# Mutating a nanobody against an ArnR1-like winged helix-turn-helix protein

The target was an ArnR1-like winged helix-turn-helix domain-containing protein from the TACK group.

Target sequence: MEPLRSKRTPYEIVWQILDYCRKPRKLTQIIQACNLNTSRAKKYLELLISKEMLSKNEEKYKTTKKGLNYLNLMQEVYQALFS

Starting nanobody, numbered sequentially along the chain: QVQLQESGGGLVQAGGSLRVSCAASGRGSRFFAMAWFRQAPGKEREFLAAMSFLGSTDYGDSVRGRFTISRDYAKNSVDLQLDGLRPEDTAVYYCAASRRPVSYRVPEAYDYWGQGTQVTVSS

The two are predicted to dock like this:
Amino acid sequence: MEPLRSKRTPYEIVWQILDYCRKPRKLTQIIQACNLNTSRAKKYLELLISKEMLSKNEEKYKTTKKGLNYLNLMQEVYQALFS
Amino acid sequence: QVQLQESGGGLVQAGGSLRVSCAASGRGSRFFAMAWFRQAPGKEREFLAAMSFLGSTDYGDSVRGRFTISRDYAKNSVDLQLDGLRPEDTAVYYCAASRRPVSYRVPEAYDYWGQGTQVTVSS
């Protein structure tokens, strides 16, 4: 019997992209590190840029101060529930 | 101090199975994600599997369908079931963990690492 596999929620994917892009990253790096395809990755990146949580400069994406604040809030929520 | 301790390594014949376990101890030993990596001599560290506190999982391409990550709530451990083992699976198997929502496949993202457990697969 093959075990049931659980997919990431869209929120988990967003969190992973923002965390990975603490250092500037190219699209191909994001695709590989976050286990995405090009189409899905571009949709998340466009969303995050539109929310000013991610910025693009010279083909690299970097998490903004706003994006880091979002990650810090999520980490605090997690710590409150599970620490 | 948070400490990760792997167990369950050993010698096994090709085609066999083995279960490795990762126990976390110390204050704050609950993690956003836990993962397994392996490293053979002279090779780069290879991602095998990861699981988040939300239950999502990911697997490395070379082990998909053969390895299964799971949580043992009774033992408070994260286990990796290794099925269909081959001599190429011989390596030191490492447990890693992060309190951040890390990308599963990026070893630099994990802050906590175990000492490793040797798995040797004879032909």
């Amino acid at each position: 019997m093959e075990p049931l596999r659980s997919k990431r929620t869209p929120y988990e994917i967003v969190w992973q992209i923002l965390d990975y892009c603490r250092k500037p990253r190219k699209l191909t790096q994001i695709i590989q590190a976050c286990n995405l395809n090009t189409s899905r990755a571009k949709k998340y990146l466009e969303l995050l840029i539109s929310k000013e949580m991610l910025s693009k400069n010279e083909e690299k994406y970097k998490t903004t101060k706003k994006g880091l604040n979002y990650l810090n809030l999520m980490q605090e929520v997690y710590q409150a529930l599970f620490s | 101090q948070v400490q990760l301790q792997e167990s369950g390594g050993g010698l096994v014949q090709a085609g066999g199975s083995l279960r490795v376990s990762c126990a976390a101890s110390g204050r704050g030993s609950r993690f956003f994600a836990m993962a397994w990596f392996r490293q053979a001599p002279g090779k780069e560290r290879e991602f095998l599997a990861a699981m988040s506190f939300l239950g999502s999982t990911d697997y490395g391409d070379s082990v998909r369908g053969r390895f299964t990550i799971s949580r043992d709530y009774a033992k408070n451990s994260v286990d990796l079931q290794l099925d269909g083992l081959r001599p190429e699976d011989t390596a030191v198997y490492y447990c890693a963990a992060s309190r951040r929502p890390v990308s599963y496949r990026v070893p630099e993202a994990y802050d906590y690492w175990g000492q490793g457990t040797q798995v040797t697969v004879s032909s």

All structures and binding effects described here were computed, and none was measured.

## Design 1: F32K

In the nanobody's CDR1, F32 lay against the target's W15 and made a backbone hydrogen bond to its Y78. With lysine here, predicted affinity was lower. The complex could not be modelled reliably, but a charged, flexible chain was probably a poor substitute for a ring beside tryptophan.

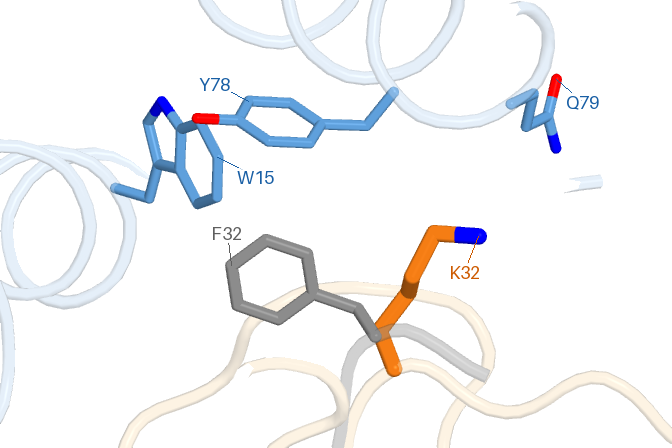
F32K near the target's W15, Y78 and Q79, with the old side chain in gray, the new one in orange and target residues in blue. Only one of the repeated predictions is pictured each time, with dashes for its possible hydrogen bonds; the description keeps to bonds found in a majority of the models.

## Design 2: F32V

Valine, a small hydrophobic residue, replaced the same ring beside the target's W15. Predicted affinity again fell below that of the starting design, and the binding arrangement was uncertain. Hydrophobicity alone did not seem sufficient, suggesting that the size or shape of phenylalanine mattered.

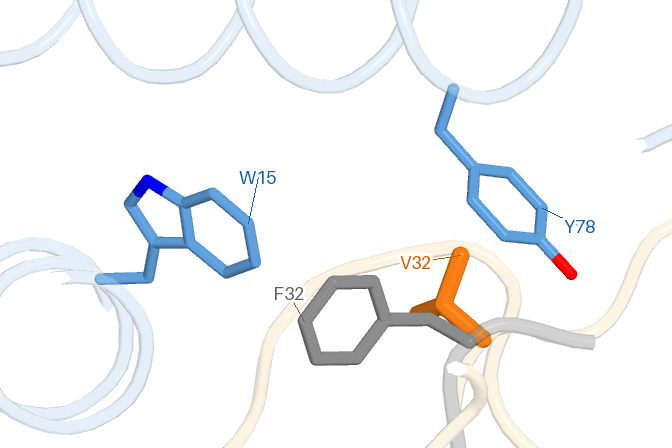
F32V with the target's W15 and Y78.

## Design 3: S103W

S103 in CDR3 hydrogen-bonded to the backbone of the target's Q16 and touched its A33. Tryptophan gave a much higher predicted affinity, and this became the working design.

The nanobody settled into a different position, with W103 against the target's R8 and N35 and its backbone bonded to Q16. Among other changes, nanobody P101 reached the target's Y78, while F32 left the target's W15. An indole offers a broad face to arginine and amide side chains, which may explain the gain, although the rearrangement could also have contributed.

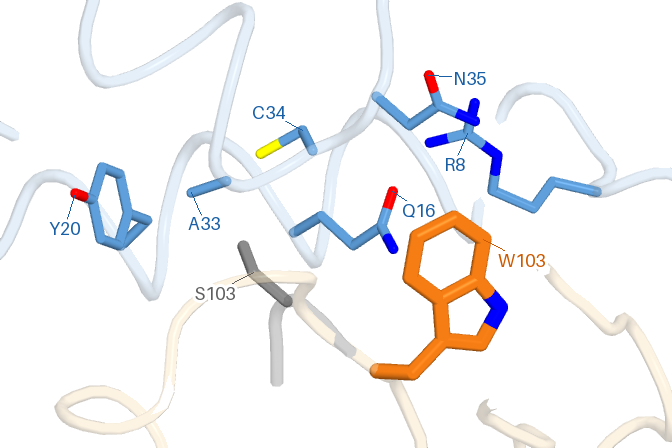
S103W among the target's R8, Q16, Y20, A33, C34 and N35.

## Design 4: P101A and V106Y

Two CDR3 residues changed together: P101, which touched the target's W15 and Y78, and V106, which touched its Q32 and A33. Predicted affinity dropped sharply. A101 retained only W15 and Y106 only A33, and nanobody R105 lost its backbone hydrogen bond to A33. Either the loss of proline's rigidity or the bulk of tyrosine could have disturbed the loop.

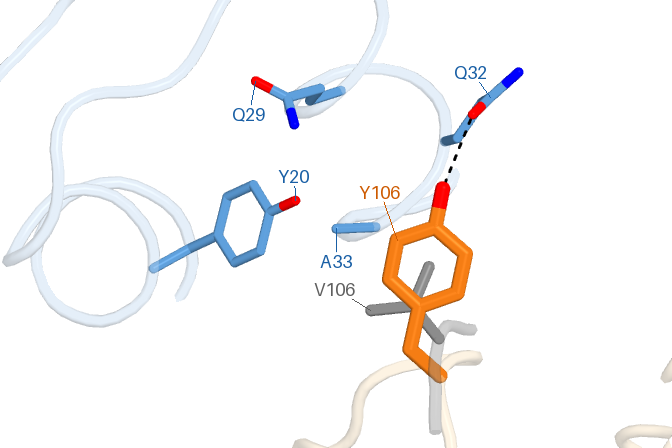
V106Y beside the target's Y20, Q29, Q32 and A33.

## Design 5: V102A

V102 in CDR3 nestled against the target's helical residues E12, W15 and Q16. Shortening it to alanine lowered predicted affinity. Only the Q16 contact survived, so valine's branches probably filled space that a single methyl group could not.

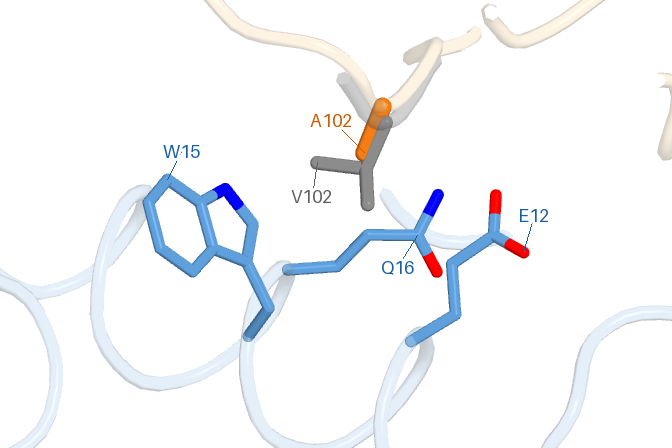
V102A with the target's E12, W15 and Q16.

## Design 6: W103R

Arginine replaced the CDR3 tryptophan that rested against the target's R8 and N35. Predicted affinity was much lower than in the working design, and no dependable model of the complex emerged. The mutation removed the aromatic face and may also have set one positive charge against another at R8.

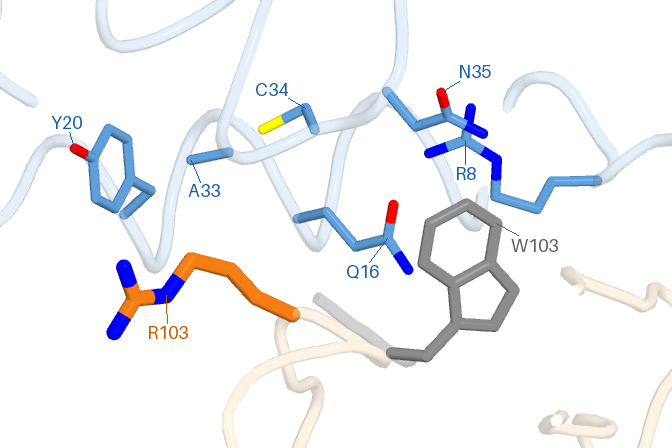
W103R among the target's R8, Q16, Y20, A33, C34 and N35.

## Design 7: D58K

D58 in CDR2 formed a hydrogen bond with the target's N35. Reversing its charge with lysine caused a large fall in predicted affinity and left the docking uncertain. Lysine cannot accept a hydrogen bond through its side chain as aspartate does, and the target's nearby R8 may have repelled it.

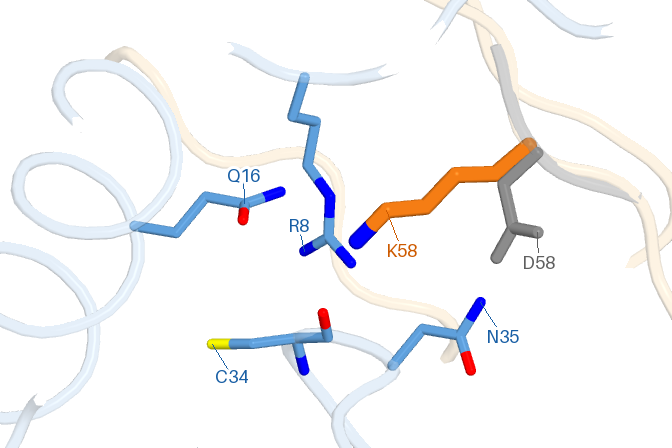
D58K laid onto the earlier design's pose, with the target's R8, Q16, C34 and N35.

## Design 8: R105L

R105 in CDR3 lay against the target's N35 and shared a backbone-to-backbone hydrogen bond with its A33. The leucine variant had lower predicted affinity. Both interactions persisted, so the contacts did not explain the decline.

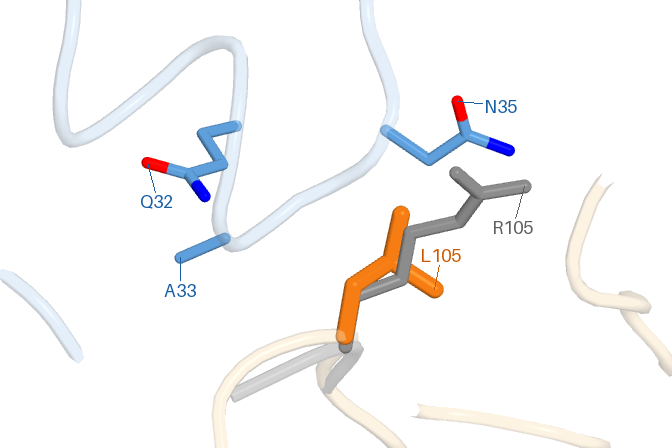
R105L near the target's Q32, A33 and N35.

## Design 9: Y104Q

In the working design, CDR3 residue Y104 touched the target's Q16, Y20, A33 and C34, and hydrogen-bonded to D19 and the Q16 backbone. Predicted affinity went down with glutamine.

Q104 kept both hydrogen bonds but packed only against Y20, while nanobody V106 traded the target's Q32 for Y20. Since the polar interactions survived, the missing ring surface was the likely cause.

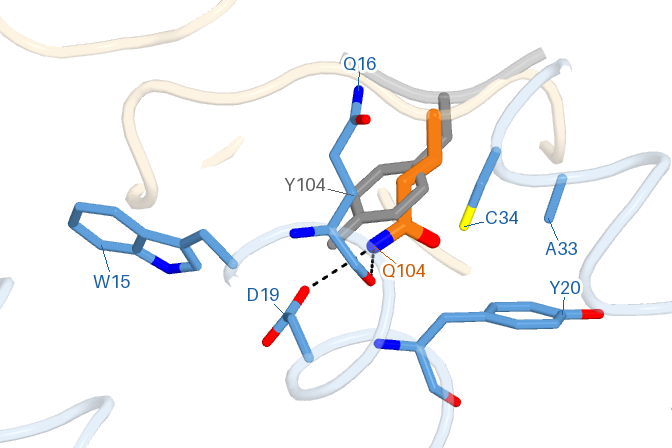
Y104Q with the target's W15, Q16, D19, Y20, A33 and C34.

## Design 10: F53R and S56F

In CDR2, F53 met the target's aromatic Y78 and F82, while S56 touched its R8 and hydrogen-bonded to its E12. Introducing arginine and phenylalanine, respectively, made predicted affinity much lower. The complex had no reliable arrangement. One mutation put charge at an aromatic patch and the other removed a hydroxyl, but their effects could not be separated.

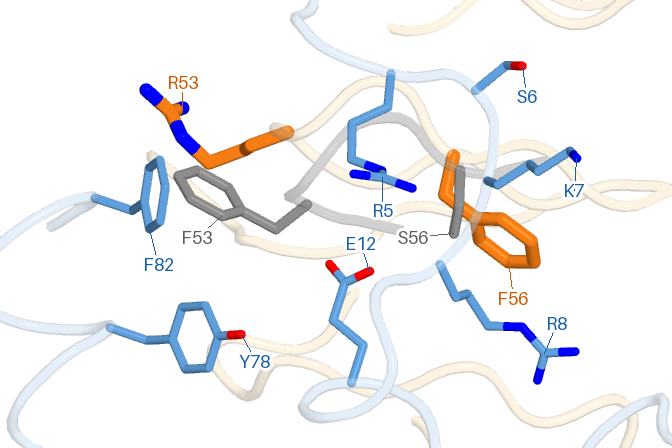
S56F and F53R with the target's R5, S6, K7, R8, E12, Y78 and F82.

## Design 11: R105S

Serine replaced the CDR3 arginine that lay along the target's N35 and bonded through its backbone to A33. The result was a much lower predicted affinity. S105 kept the A33 bond and added one to the target's Q32 backbone, but lost the N35 packing. Leucine had kept that packing at a smaller cost, suggesting that side-chain reach mattered more than an added hydrogen bond.

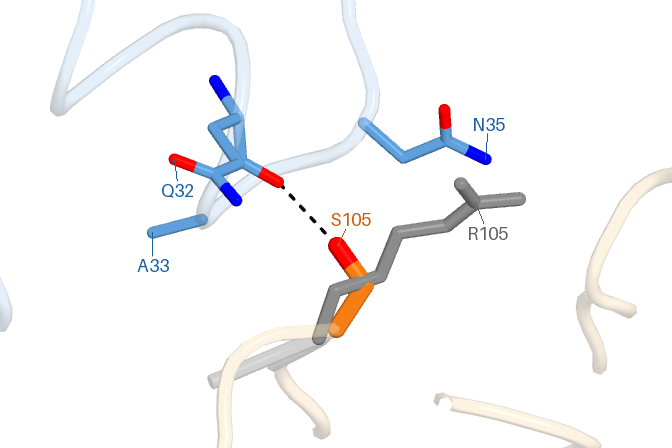
R105S near the target's Q32, A33 and N35.

## Design 12: F53Y and G55N

This design added a hydroxyl to F53, the CDR2 ring against the target's Y78 and F82, and put asparagine at G55, which only grazed its S6. Predicted affinity fell steeply, and the nanobody could not be placed with confidence. The hydroxyl may have been hard to bury, or the loop may have needed glycine's flexibility. Neither mutation could be blamed individually.

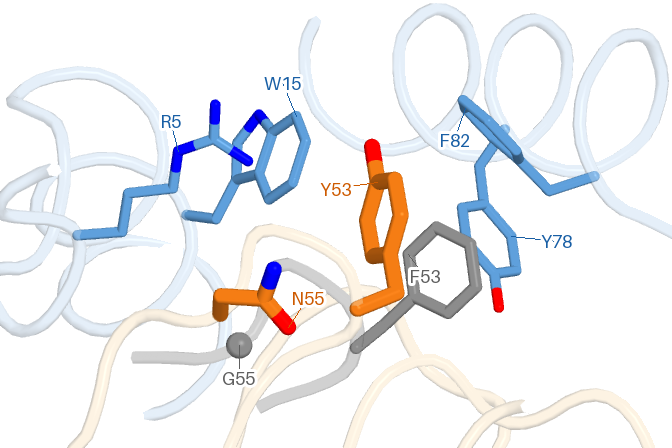
F53Y and G55N with the target's R5, W15, Y78 and F82.

## Design 13: F53W

Here F53, against the target's Y78 and F82, was changed alone to the larger tryptophan. Predicted affinity was about the same, and the working design kept phenylalanine. W53 touched F82 but not Y78, so the site appeared to tolerate another large aromatic without rewarding it.

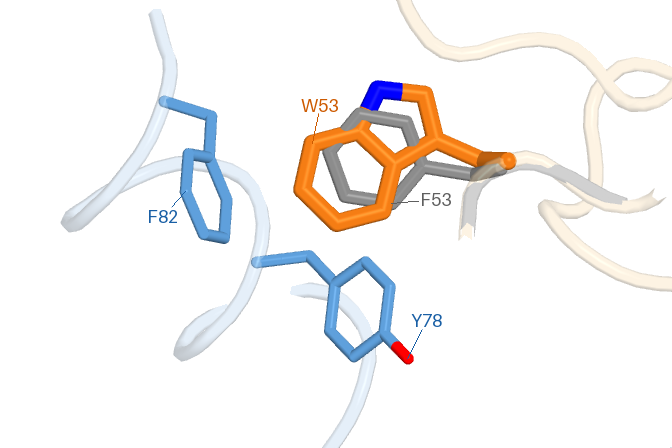
F53W beside the target's Y78 and F82.

## Design 14: V106W

Tryptophan replaced V106, the compact CDR3 residue against the target's Q32 and A33. Predicted affinity was far lower. W106 touched Y20 and A33, but its neighbours suffered: Y104 lost the target's C34, and R105 lost its backbone bond to A33. That bond had also vanished in the design containing V106Y, suggesting that a bulky ring here displaced the loop.

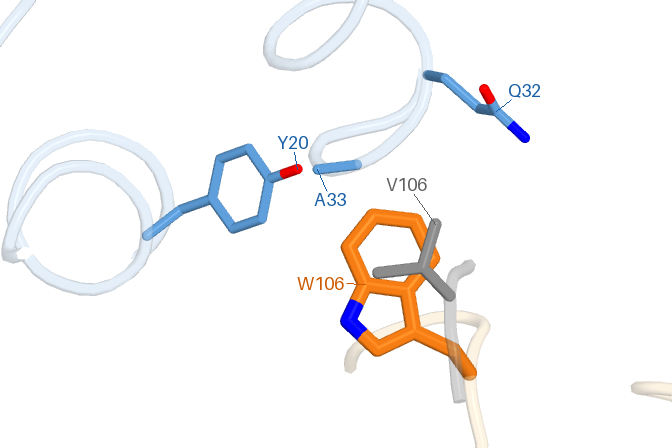
V106W with the target's Y20, Q32 and A33.

## Design 15: R99Y

R99 in CDR3 made only a glancing contact with the target's Q75. Tyrosine left predicted affinity essentially unchanged and was not carried forward. Y99 found no consistent partner on the target, as might be expected at the edge of an interface.

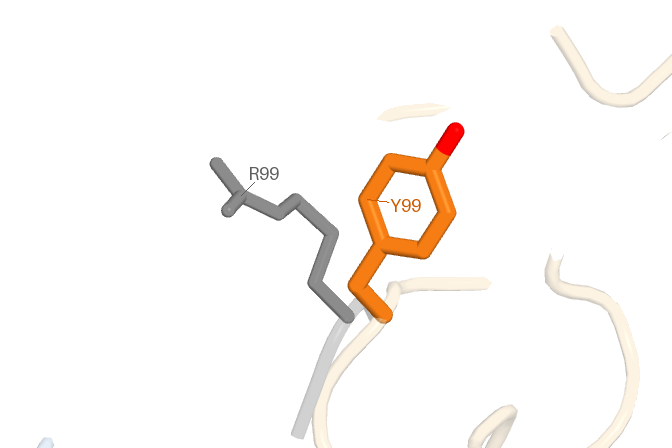
R99Y, with no target residue close enough to be drawn.

## Design 16: G55I

G55, the CDR2 residue that brushed the target's S6, became isoleucine. This brought a large drop in predicted affinity. I55 pressed against the target's R8 and E12, while nanobody S52 and S56 both lost their hydrogen bonds to E12. A side chain here probably crowded the polar network or strained the loop, which would also fit the result for the design containing G55N.

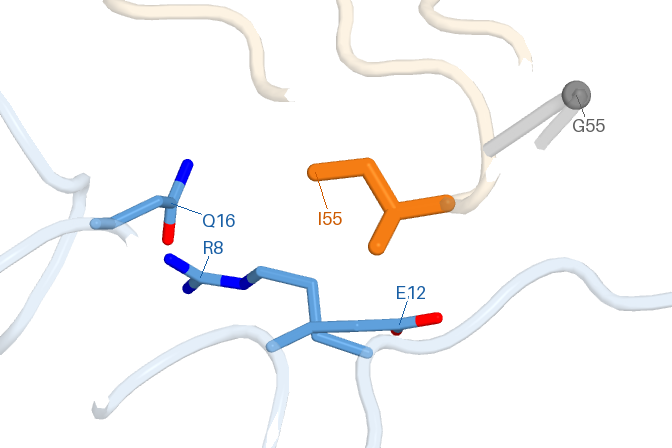
G55I with the target's R8, E12 and Q16, the old binder laid onto the new pose.

## Design 17: W103V

Valine took the place of the CDR3 tryptophan lying against the target's R8 and N35. Predicted affinity was lower than in the working design.

The nanobody moved, and V103 instead touched the target's Q16, Y20, A33 and C34. Nanobody F32 returned to W15 and P101 left Y78, partly recalling the starting arrangement. Taken with the serine and arginine variants, this suggested that the large aromatic side chain held CDR3 in its more favorable position.

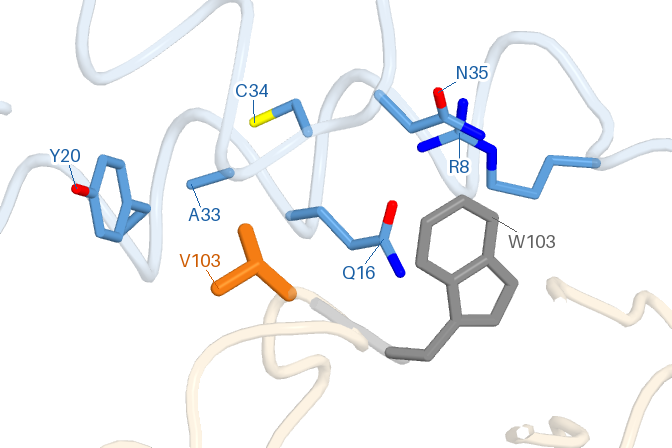
W103V among the target's R8, Q16, Y20, A33, C34 and N35.

## Design 18: F31L and M34Y

In CDR1, F31 touched the target's F82 and S83, whereas M34 had no persistent target contact. With leucine and tyrosine at these positions, predicted affinity was much higher, and both mutations entered the working design.

L31 lay against the target's Q79 and F82, while Y34 still made no steady contact. Elsewhere, nanobody F53 reached the target's M1, L54 gained a backbone-to-backbone hydrogen bond with L4, and V106 reached Y20. Leucine may have fitted the helix end better, or tyrosine may have reshaped the loops from within. Neither was tested alone.

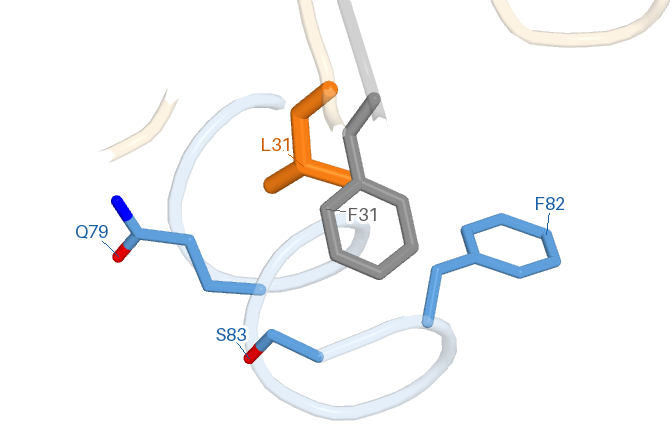
F31L beside the target's Q79, F82 and S83.

## Design 19: R100G

R100 in CDR3 touched the target's W15 and D19 and formed a salt bridge with D19. Replacing it with glycine raised predicted affinity, and the mutation was kept.

G100 had no lasting target contact, so the contacts did not account for the gain. Exposed salt bridges often contribute little, and glycine may have relaxed the loop. Earlier models had also placed R100 near the target's like-charged R22.

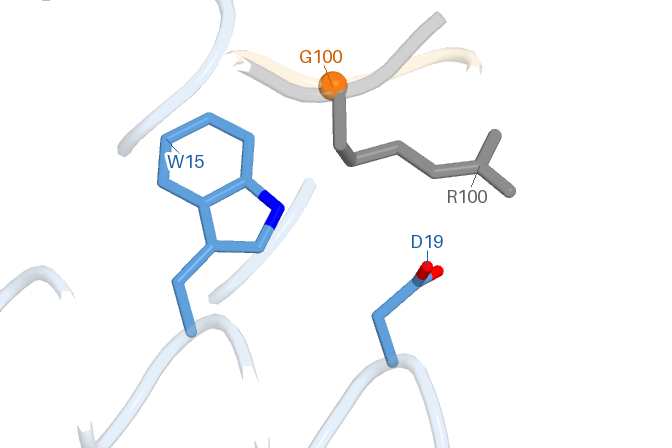
R100G with the target's W15 and D19.

## The best design

The best design combined F31L, M34Y, R100G and S103W. Its interface was modelled with confidence, and its predicted affinity was much higher than that of the starting nanobody.

Final sequence: QVQLQESGGGLVQAGGSLRVSCAASGRGSRLFAYAWFRQAPGKEREFLAAMSFLGSTDYGDSVRGRFTISRDYAKNSVDLQLDGLRPEDTAVYYCAASRGPVWYRVPEAYDYWGQGTQVTVSS

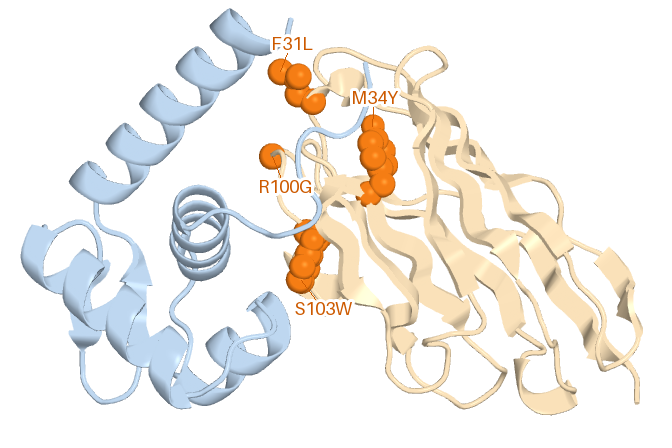
The whole final complex, with the target in pale blue, the nanobody in pale orange and side chains that differ from the start as orange spheres.

## What the predictions favored against this target

CDR3 carried much of the modelled interface. The predictions favored tryptophan at nanobody position 103 against the target's R8 and N35, and tyrosine at 104 for both packing and hydrogen bonding around Q16, D19 and Y20. They preferred valine to alanine at 102, beside the target's W15, where P101 also lay. Position 105 did best with the long arginine along the target's N35, and 106 with compact valine near A33.

In CDR2, the favored pattern was an aromatic at 53 against the target's F82, glycine at 55, serines at 52 and 56 near its E12 and R8, and aspartate at 58 for its N35. In CDR1, it was L31 together with Y34, while phenylalanine was preferred at 32 in the starting design.

The predictions argued against positive charge at nanobody positions 32, 58 and 103, bulk at 55 and 106, and trimming the side chains at 102 through 105. A salt bridge from position 100 was dispensable, and new contacts did not pay when neighbouring residues lost their hydrogen bonds.